Shaping a nanobody to an aromatic and charged surface of a GyrI-like protein

The site considered here asks a binder to satisfy several kinds of chemistry at once. Its helices present bulky tryptophans and phenylalanines alongside a stretch of small alanine and glycine residues, while acidic side chains and a lysine lie around them. A binder must cover the nonpolar surface without crowding it or stranding a charge away from water. The target is a GyrI-like domain-containing protein from Pseudomonadota, possibly a single domain of it, and the binder is a nanobody. None of these nanobodies has been made or assayed, so every structure and every effect on binding is a prediction.

Target sequence: MEVVEQGGMTVAGVLVQAPWQRLWDEVPKAWQQVFQRAPELQALQQGPFMDVSLGLVDSAYLQLVGVRLREGAAVPRGFTAVHIPAQKLLRHRHVGPAAGIADSFGAMYAWARRHGVALGDFKLDFGYLPSGDETEHELLAGLLPEVAWRSAHAG

Starting nanobody: QVQLQESGGGLVQAGGSLRLSCAASGNTSSIGTMGWYRQAPGKEREFVASISLYGSTKYADSVKGRFTISRDNAKNTVYLQMNSLKPEDTAVYYCAVTAYSRYAPDHGREYWGQGTQVTVSS

The predicted pose of the binder on its target:
């Protein structure tokens, strides 16, 4: 568990906006779209595929799945892009299967409570592979007060 | 889809022991946390114990030191060893699991068993 200063980033991918109970069905469809374009994205991405929990807007959760773009990379046609400003995040390395990631996030929030660190709903999860063979994820949670993300207009 | 089947409930004298089992079937590779809840007549369902995929446990204060949760990941089965039973432990015990998609691993879906009756006579 480590509080880090993360520089700003642009994330491009497929956006899901849905109630909590529908994310189980909708997010896999978004990943399918992203992974179908994986060969195209390799020249544009900085680091592994990733998932962003952008928070709650009008009673719907916003999840963006895709890639962090390299500096100067164009947003792929048909992808949604957001800019995430520089901010402090709590970082944790998850080793193990995806079924354990929720427990890892739970441990991060428990650690934060013990150490007087206030976390919000903003989350990052890096480490997805098109093959599905990943064994590690880098997990990050945003400190309060939350830093607003914004749409990136790259057209 | 995950299906859960509890077993091991019954009638026991105060001070006795029971072992509950809950076997999961279906999409078992998605299962993270497994646990037990109980509901006595006229009361709200309450947490009893849980165990993470990696073996980390939590217990309600009312059962600490008397109940032990364990799991066998190869059999997709969670157990609750209940010792030093009291009449206050009388309830329907429900197995619950949280399943996670690889694609949305922090958005779990809960699955519940139909429950098994535990009755502790004085």
């Amino acid at each position: 568990m480590e509080v880090v200063e993360q520089g700003g980033m642009t994330v491009a991918g497929v956006l899901v906006q849905a109630p909590w109970q529908r994310l189980w069905d909708e997010v896999p469809k978004a990943w399918q779209q992203v992974f179908q374009r994986a060969p195209e994205l390799q020249a544009l991405q900085q680091g592994p595929f990733m998932d962003v929990s952008l928070g709650l807007v009008d009673s719907a959760y916003l999840q963006l799945v895709g890639v962090r773009l390299r500096e100067g990379a164009a947003v792929p046609r048909g992808f949604t892009a957001v800019h995430i400003p520089a901010q402090k995040l709590l970082r944790h390395r998850h080793v193990g299967p995806a079924a354990g990631i929720a427990d890892s996030f739970g441990a991060m929030y428990a650690w934060a409570r013990r150490h007087g660190v206030a976390l919000g709903d903003f989350k990052l999860d890096f480490g997805y592979l098109p093959s599905g063979d990943e064994t590690e994820h880098e997990l990050l949670a945003g400190l309060l007060p939350e830093v607003a993300w914004r749409s990136a207009h790259a057209g | 889809q995950v299906q859960l089947q509890e077993s091991g409930g019954g009638l026991v004298q105060a001070g006795g022991s029971l072992r509950l089992s809950c076997a999961a079937s279906g999409n078992t590779s998605s299962i993270g946390t497994m646990g037990w809840y109980r509901q006595a007549p006229g009361k709200e369902r309450e947490f009893v114990a849980s165990i993470s995929l990696y073996g980390s446990t939590k217990y309600a204060d009312s059962v600490k030191g008397r109940f032990t949760i364990s799991r066998d990941n190869a059999k997709n089965t969670v157990y609750l060893q209940m010792n030093s039973l009291k009449p206050e432990d009388t309830a329907v015990y429900y197995c619950a699991v949280t399943a996670y998609s690889r694609y949305a691993p922090d958005h779990g879906r809960e699955y519940w068993g139909q429950g098994t009756q535990v009755t502790v006579s004085s």

Residues are numbered sequentially along each chain, with no antibody numbering scheme. The starting nanobody engages the target mainly through CDR3, with additional contacts from T33 in CDR1 and from L53 and Y54 in CDR2. In each round, substitutions are made in the template, the best design so far, and the variant is compared with it. Substitutions always refer to the binder.

In round 1, Y103E/H107V ranks higher than the starting design and becomes the template. The CDR3 tyrosine at 103 lies against the target's P28, W31 and F35. Glutamate gives up F35 but keeps the other contacts, including a backbone hydrogen bond to W31 that needs no particular side chain. Valine covers the target's W20 and L23 as histidine does, and its wholly nonpolar side chain may suit them better. Nearby, the target's Y128 exchanges contact with the binder's P105 for packing and a backbone hydrogen bond with R102. Neither substitution can be credited alone.

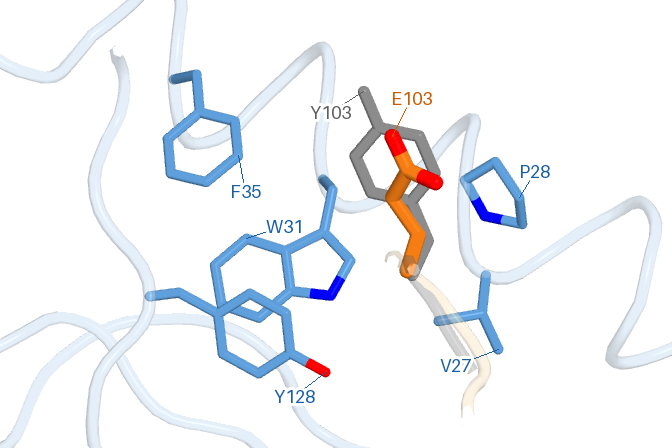
Y103E near the target's P28, W31 and F35, with the old side chain in gray, the new one in orange and target residues in blue. In every panel, a dashed line is a polar contact in that particular model; the text follows the consensus of the predictions, so the two can differ.

Round 2 introduces D106G/R109K, which is predicted to bind more weakly. In the template, the CDR3 aspartate rests on the target's F105 and forms a salt bridge with K123, whereas glycine only grazes W20. Lysine at 109 still lies on the target's W24 but loses the arginine's salt bridge to D25, despite having the same charge. The lost ion pairs probably outweigh the packing that the binder's R102 and V107 gain on G132 and W24.

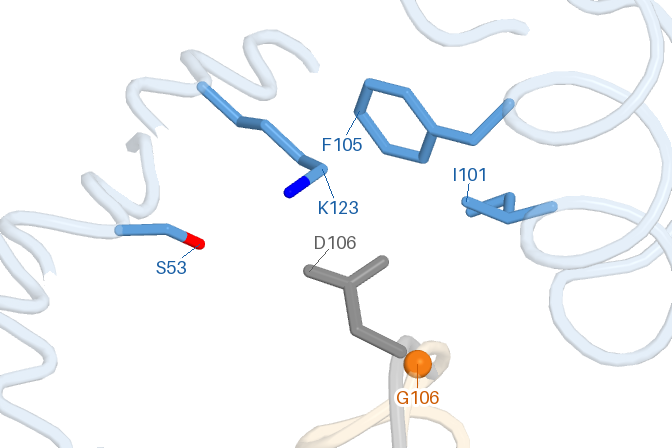
D106G beside the target's S53, I101, F105 and K123.

S52T, in round 3, is predicted to be harmless but brings no gain, and the template stays. The added methyl group turns a marginal CDR2 contact with the target's D103 into real packing, while the binder's neighbouring L53 loses its contact with the target's A99. The effects may simply cancel.

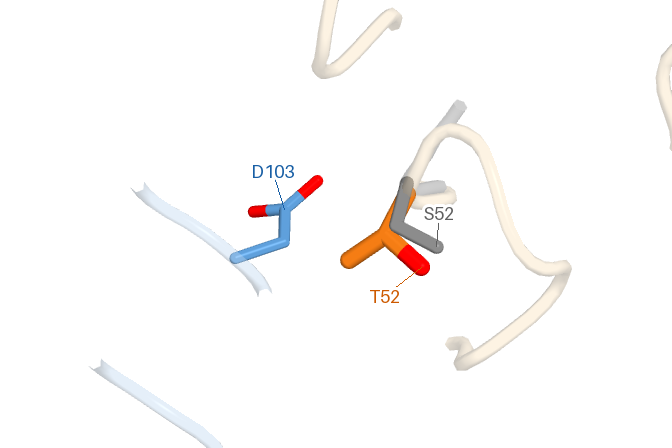
S52T next to the target's D103.

The pair S52K/A99G ranks far lower in round 4, and no reliable complex is modelled. In the template, S52 only brushes the target's D103, and the binder's A99, in CDR3, only brushes W24. Lysine might seem a natural partner for aspartate, but it needs much more room than the serine or threonine tolerated here. Glycine could also loosen the base of CDR3, so the cause is unresolved.

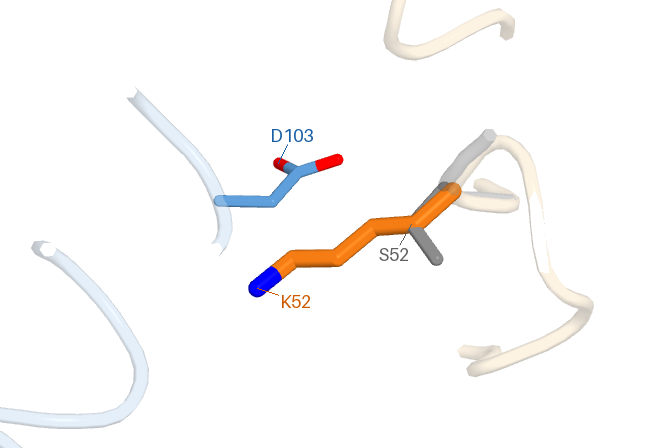
S52K, laid onto the earlier design's pose, near the target's D103.

Round 5 tests L53Y/G108L, which is predicted to be very harmful. The CDR2 leucine sits on the target's P97 and A99, while G108 in CDR3 has no stable partner. The variant has no dependable binding mode from which to read new contacts. Tyrosine may be too large for the leucine's place, or leucine may disturb a loop shape that glycine allows.

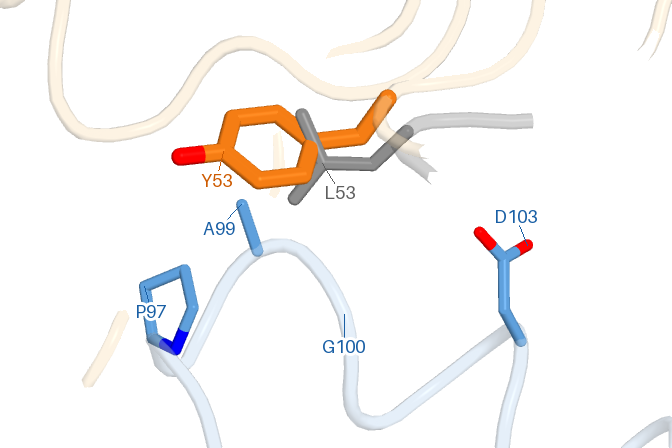
L53Y with the target's P97, A99, G100 and D103.

In round 6, the single substitution R102K ranks far lower and leaves the placement of the nanobody uncertain. This CDR3 arginine packs against the target's A98 and Y128, makes hydrogen bonds involving Y128 and the backbone of L129, and forms a salt bridge with E134. Lysine preserves the charge but lacks the flat guanidinium group, which can donate hydrogen bonds in several directions. The inference is that this part of the target needs arginine's geometry as well as its charge.

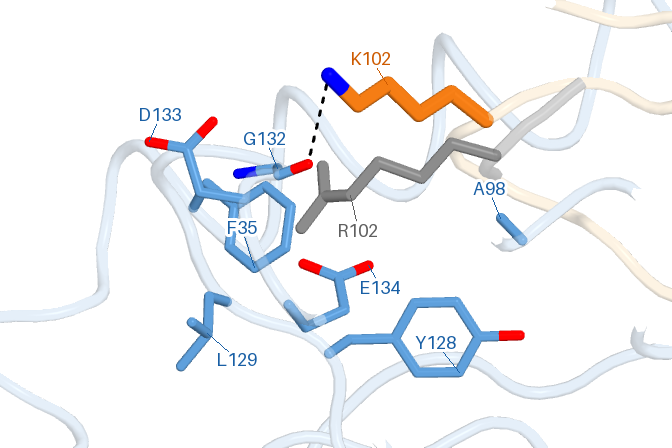
R102K among the target's A98, Y128, L129, G132 and E134.

Y54N/R102S is predicted to bind far more weakly in round 7, again without a credible complex. Asparagine removes the CDR2 ring that lies on the target's G100, and serine is too short and lacks the charge to replace the arginine's link to E134. Given round 6, losing the arginine could suffice, so little is learned about position 54.

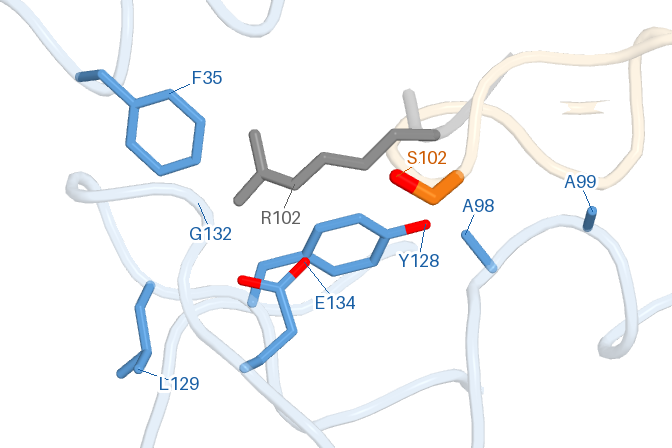
R102S, laid onto the earlier design's pose, near the target's A98, Y128, L129 and E134.

Round 8 makes Y100D/V107G, and the variant ranks far lower, with no well-defined docking. In the template, the binder's Y100 covers the target's A99 and A102, and V107 covers W20 and L23. Aspartate brings a charge toward nonpolar alanines and glycine removes a side chain altogether, so both substitutions plausibly strip hydrophobic contact from CDR3.

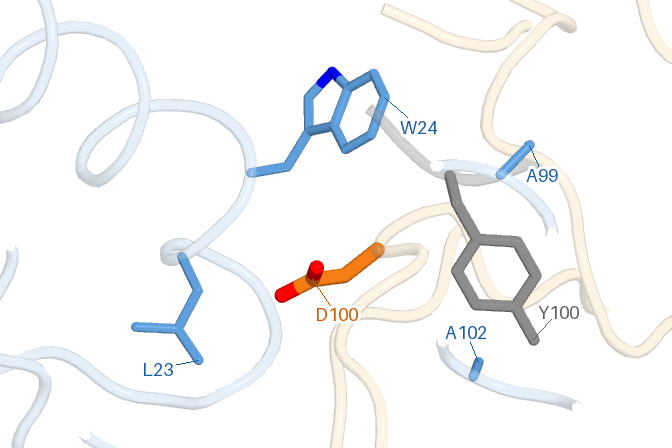
Y100D near the target's L23, W24, A99 and A102.

A large drop in rank follows G32L/Y54H in round 9. G32, in CDR1, lies just within reach of the target's A99, and Y54 rests on the target's G100. The variant cannot be placed reliably. Leucine may find no room where glycine sits, although the smaller, more polar ring at 54 could also contribute.

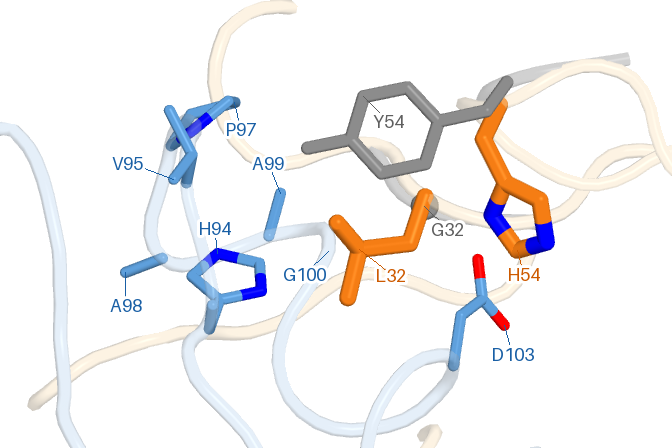
Y54H and G32L, laid onto the earlier design's pose, near the target's H94, P97, A99 and G100.

G32P alone, in round 10, is predicted to be very harmful and also yields no trustworthy complex. The glycine's faint contact with the target's A99 hardly explains so large an effect. Both leucine and proline add bulk and restrict the backbone, which suggests that CDR1 needs glycine's small size or conformational freedom here.

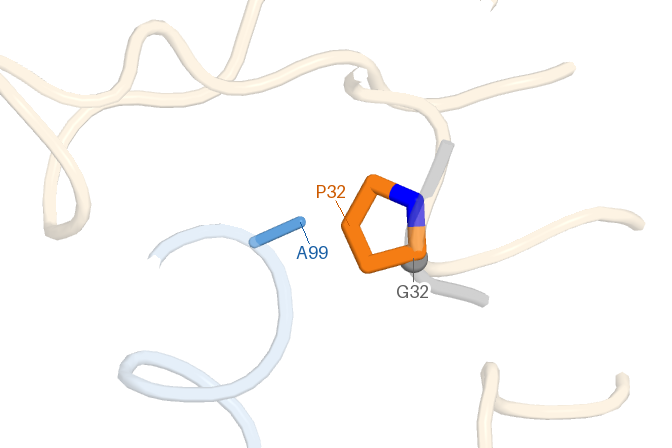
G32P beside the target's A99.

In round 11, R102Y/R109A ranks far lower, and no convincing complex emerges. The substitutions remove the CDR3 arginines that pair with the target's E134 and D25. Tyrosine offers a flat surface but no positive charge, and alanine is probably too short to replace the packing on W24. Their separate costs cannot be distinguished.

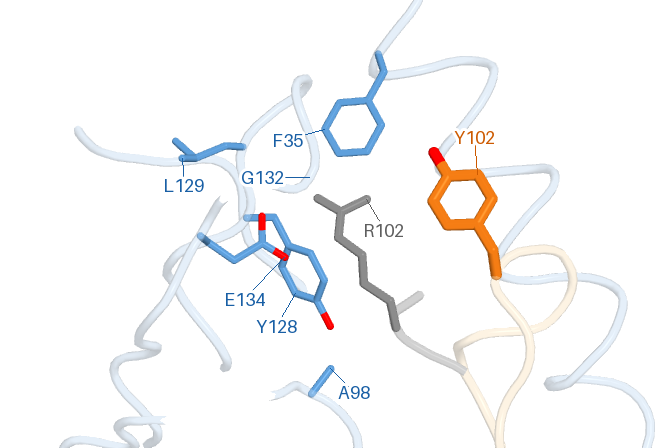
R102Y, laid onto the earlier design's pose, near the target's A98, Y128, L129 and E134.

Round 12 brings I31Y/E103Y, which is predicted to bind far more weakly. I31 in CDR1 only skims the target's A99, E103 lies on P28 and W31, and the variant has no settled binding mode. The starting design accommodates tyrosine at 103, so crowding by the new CDR1 ring is a reasonable suspect, though reversing the glutamate may carry its own cost.

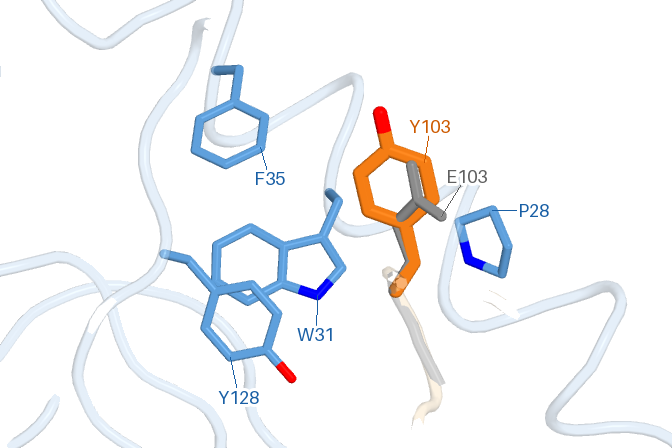
E103Y near the target's P28, W31, F35 and Y128.

S29R/D106R, in round 13, is predicted to be helpful and becomes the new template. Position 29 in CDR1 remains at the fringe of the target's A99. At 106, arginine keeps the contact with the target's F105, adds packing on W20 and K123, and forms a hydrogen bond to the target's S53. It does so while exchanging the salt bridge with K123 for a close approach of like charges. The binder's V107 gains W24, and R102 shifts its packing from Y128 to G132. The broader fit at 106 probably outweighs the repulsion, but a contribution from R29 cannot be excluded.

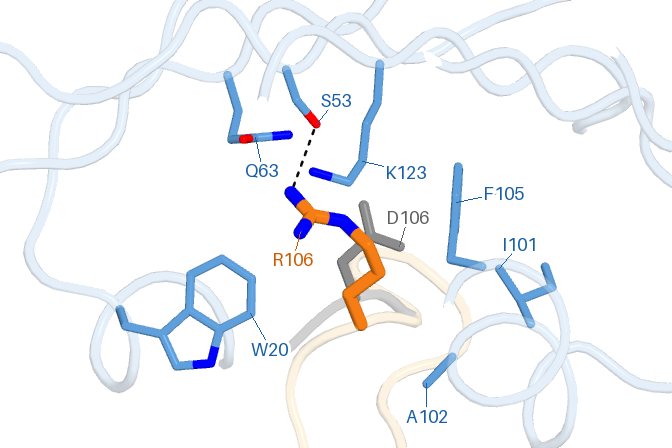
D106R among the target's W20, S53, F105 and K123.

With Y100L in round 14, the design ranks far lower and loses its well-defined position on the target. Leucine remains hydrophobic, yet evidently fails to replace the tyrosine lying across the target's A99 and A102. Together with round 8, this suggests that these small helical residues are best covered by a broad, flat ring.

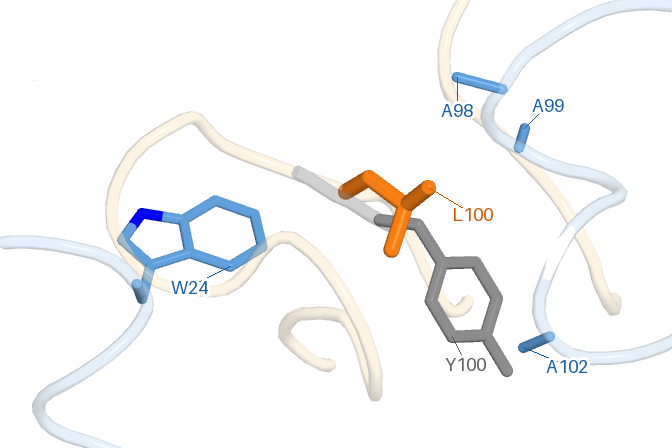
Y100L, laid onto the earlier design's pose, near the target's W24, A99 and A102.

Round 15 makes Y54G, which is predicted to bind more tightly and is carried forward as the template. The tyrosine's contact with the target's G100 disappears, and glycine makes no lasting contact in its place. The contacts therefore do not explain the gain, although glycine may relax the CDR2 turn. The ring is evidently dispensable, which points to the accompanying substitutions as the likelier problems in rounds 7 and 9.

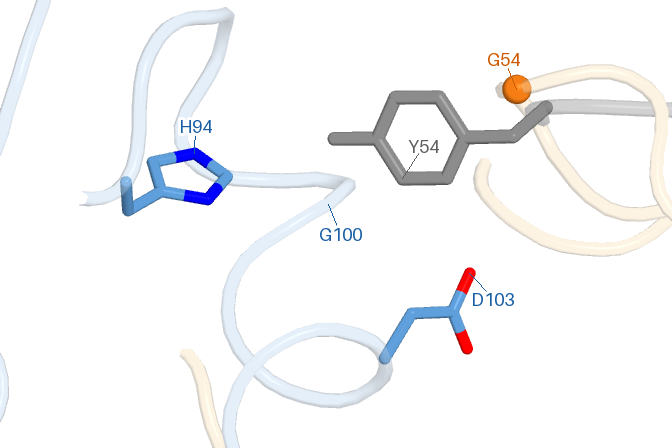
Y54G near the target's H94, G100 and D103.

In round 16, S30R/R102F is predicted to be very harmful. Phenylalanine at 102 touches the target's G132 but loses the packing on A98, the hydrogen bond to the L129 backbone and the salt bridge with E134. In CDR1, position 30 goes from grazing the target's A99 to packing on A98, and both R30 and R29 form hydrogen bonds to the G132 backbone. Meanwhile, the binder's R106 loses contact with W20 and K123. Arginines arriving from CDR1 apparently cannot substitute for the one at 102.

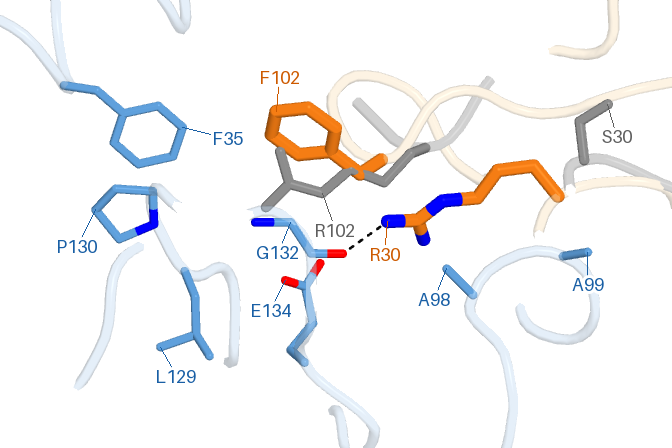
R102F and S30R near the target's A98, L129, G132 and E134.

R106V ranks far lower in round 17. Valine retains the contact with the target's F105 but no longer reaches W20, S53 or K123. Removing the like-charge approach thus brings no net benefit. Since aspartate and arginine both make polar contacts here, while valine and glycine make none, the position appears to need a polar group as well as packing.

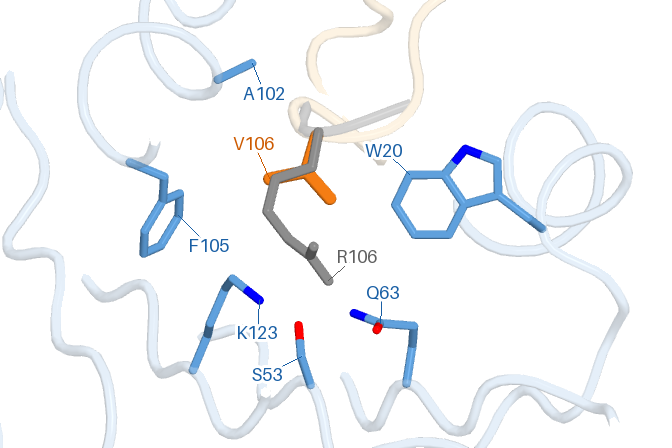
R106V with the target's W20, S53, F105 and K123.

Round 18 restores starting residues with E103Y/V107H, and the variant is predicted to bind far more weakly. Tyrosine keeps the glutamate's contacts and adds the target's F35 and Y128. Histidine gains a hydrogen bond to the target's Q63 but loses W24, and the binder's R106 loses W20. The lost tryptophan packing may matter more than the additions, though the contacts do not clearly account for the size of the drop. The result agrees with round 1 without separating the two positions.

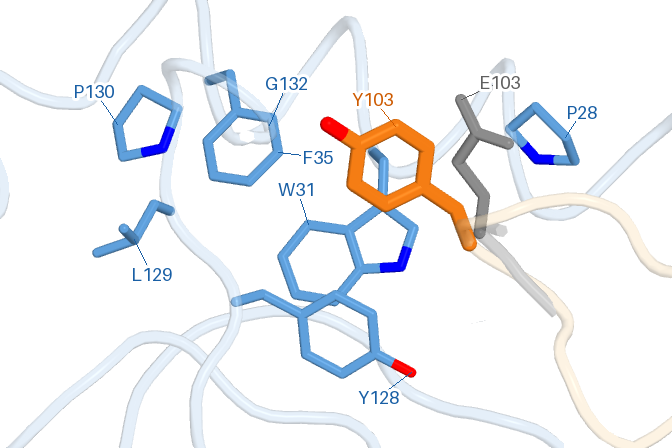
E103Y near the target's P28, W31, F35 and Y128.

The best design overall is the template from round 15. It carries S29R/Y54G/Y103E/D106R/H107V, ranks far higher than the starting nanobody, and has a confidently predicted interface.

Final nanobody: QVQLQESGGGLVQAGGSLRLSCAASGNTRSIGTMGWYRQAPGKEREFVASISLGGSTKYADSVKGRFTISRDNAKNTVYLQMNSLKPEDTAVYYCAVTAYSREAPRVGREYWGQGTQVTVSS

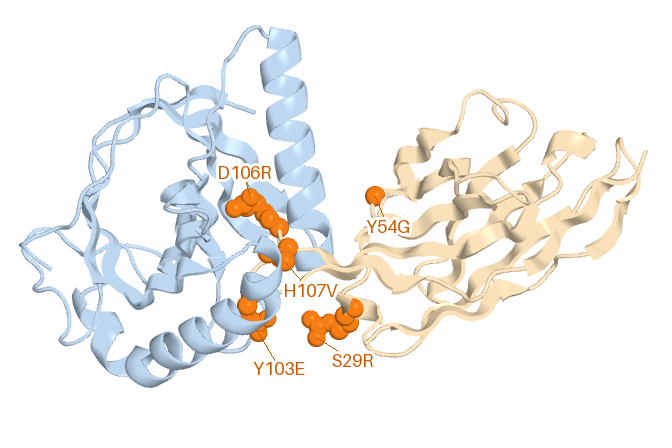
The whole final complex, with the target in pale blue, the binder in pale orange and the side chains that differ from the start as orange spheres.

The predictions favor a binder whose interface is carried by CDR3. The clearest preferences, each supported by a single substitution, are arginine at 102 to engage the target's L129 backbone and E134, tyrosine at 100 to cover the target's alanines, and a long polar side chain at 106, here arginine, to span the target's W20, S53, F105 and K123. Glutamate at 103 and valine at 107 are favored as a pair, facing W31 and the nonpolar patch of W20, L23 and W24 respectively. Arginine at 109, paired with the target's D25, and leucine at 53, on the target's P97 and A99, are worth retaining, although each is varied only alongside another change. Outside CDR3, the predictions favor glycine at 32 and 54 and a small residue at 52. They argue against added bulk at binder positions 31, 32, 52 and 53, against treating lysine as equivalent to arginine or leucine as equivalent to tyrosine, and against assuming that more contacts make a better design.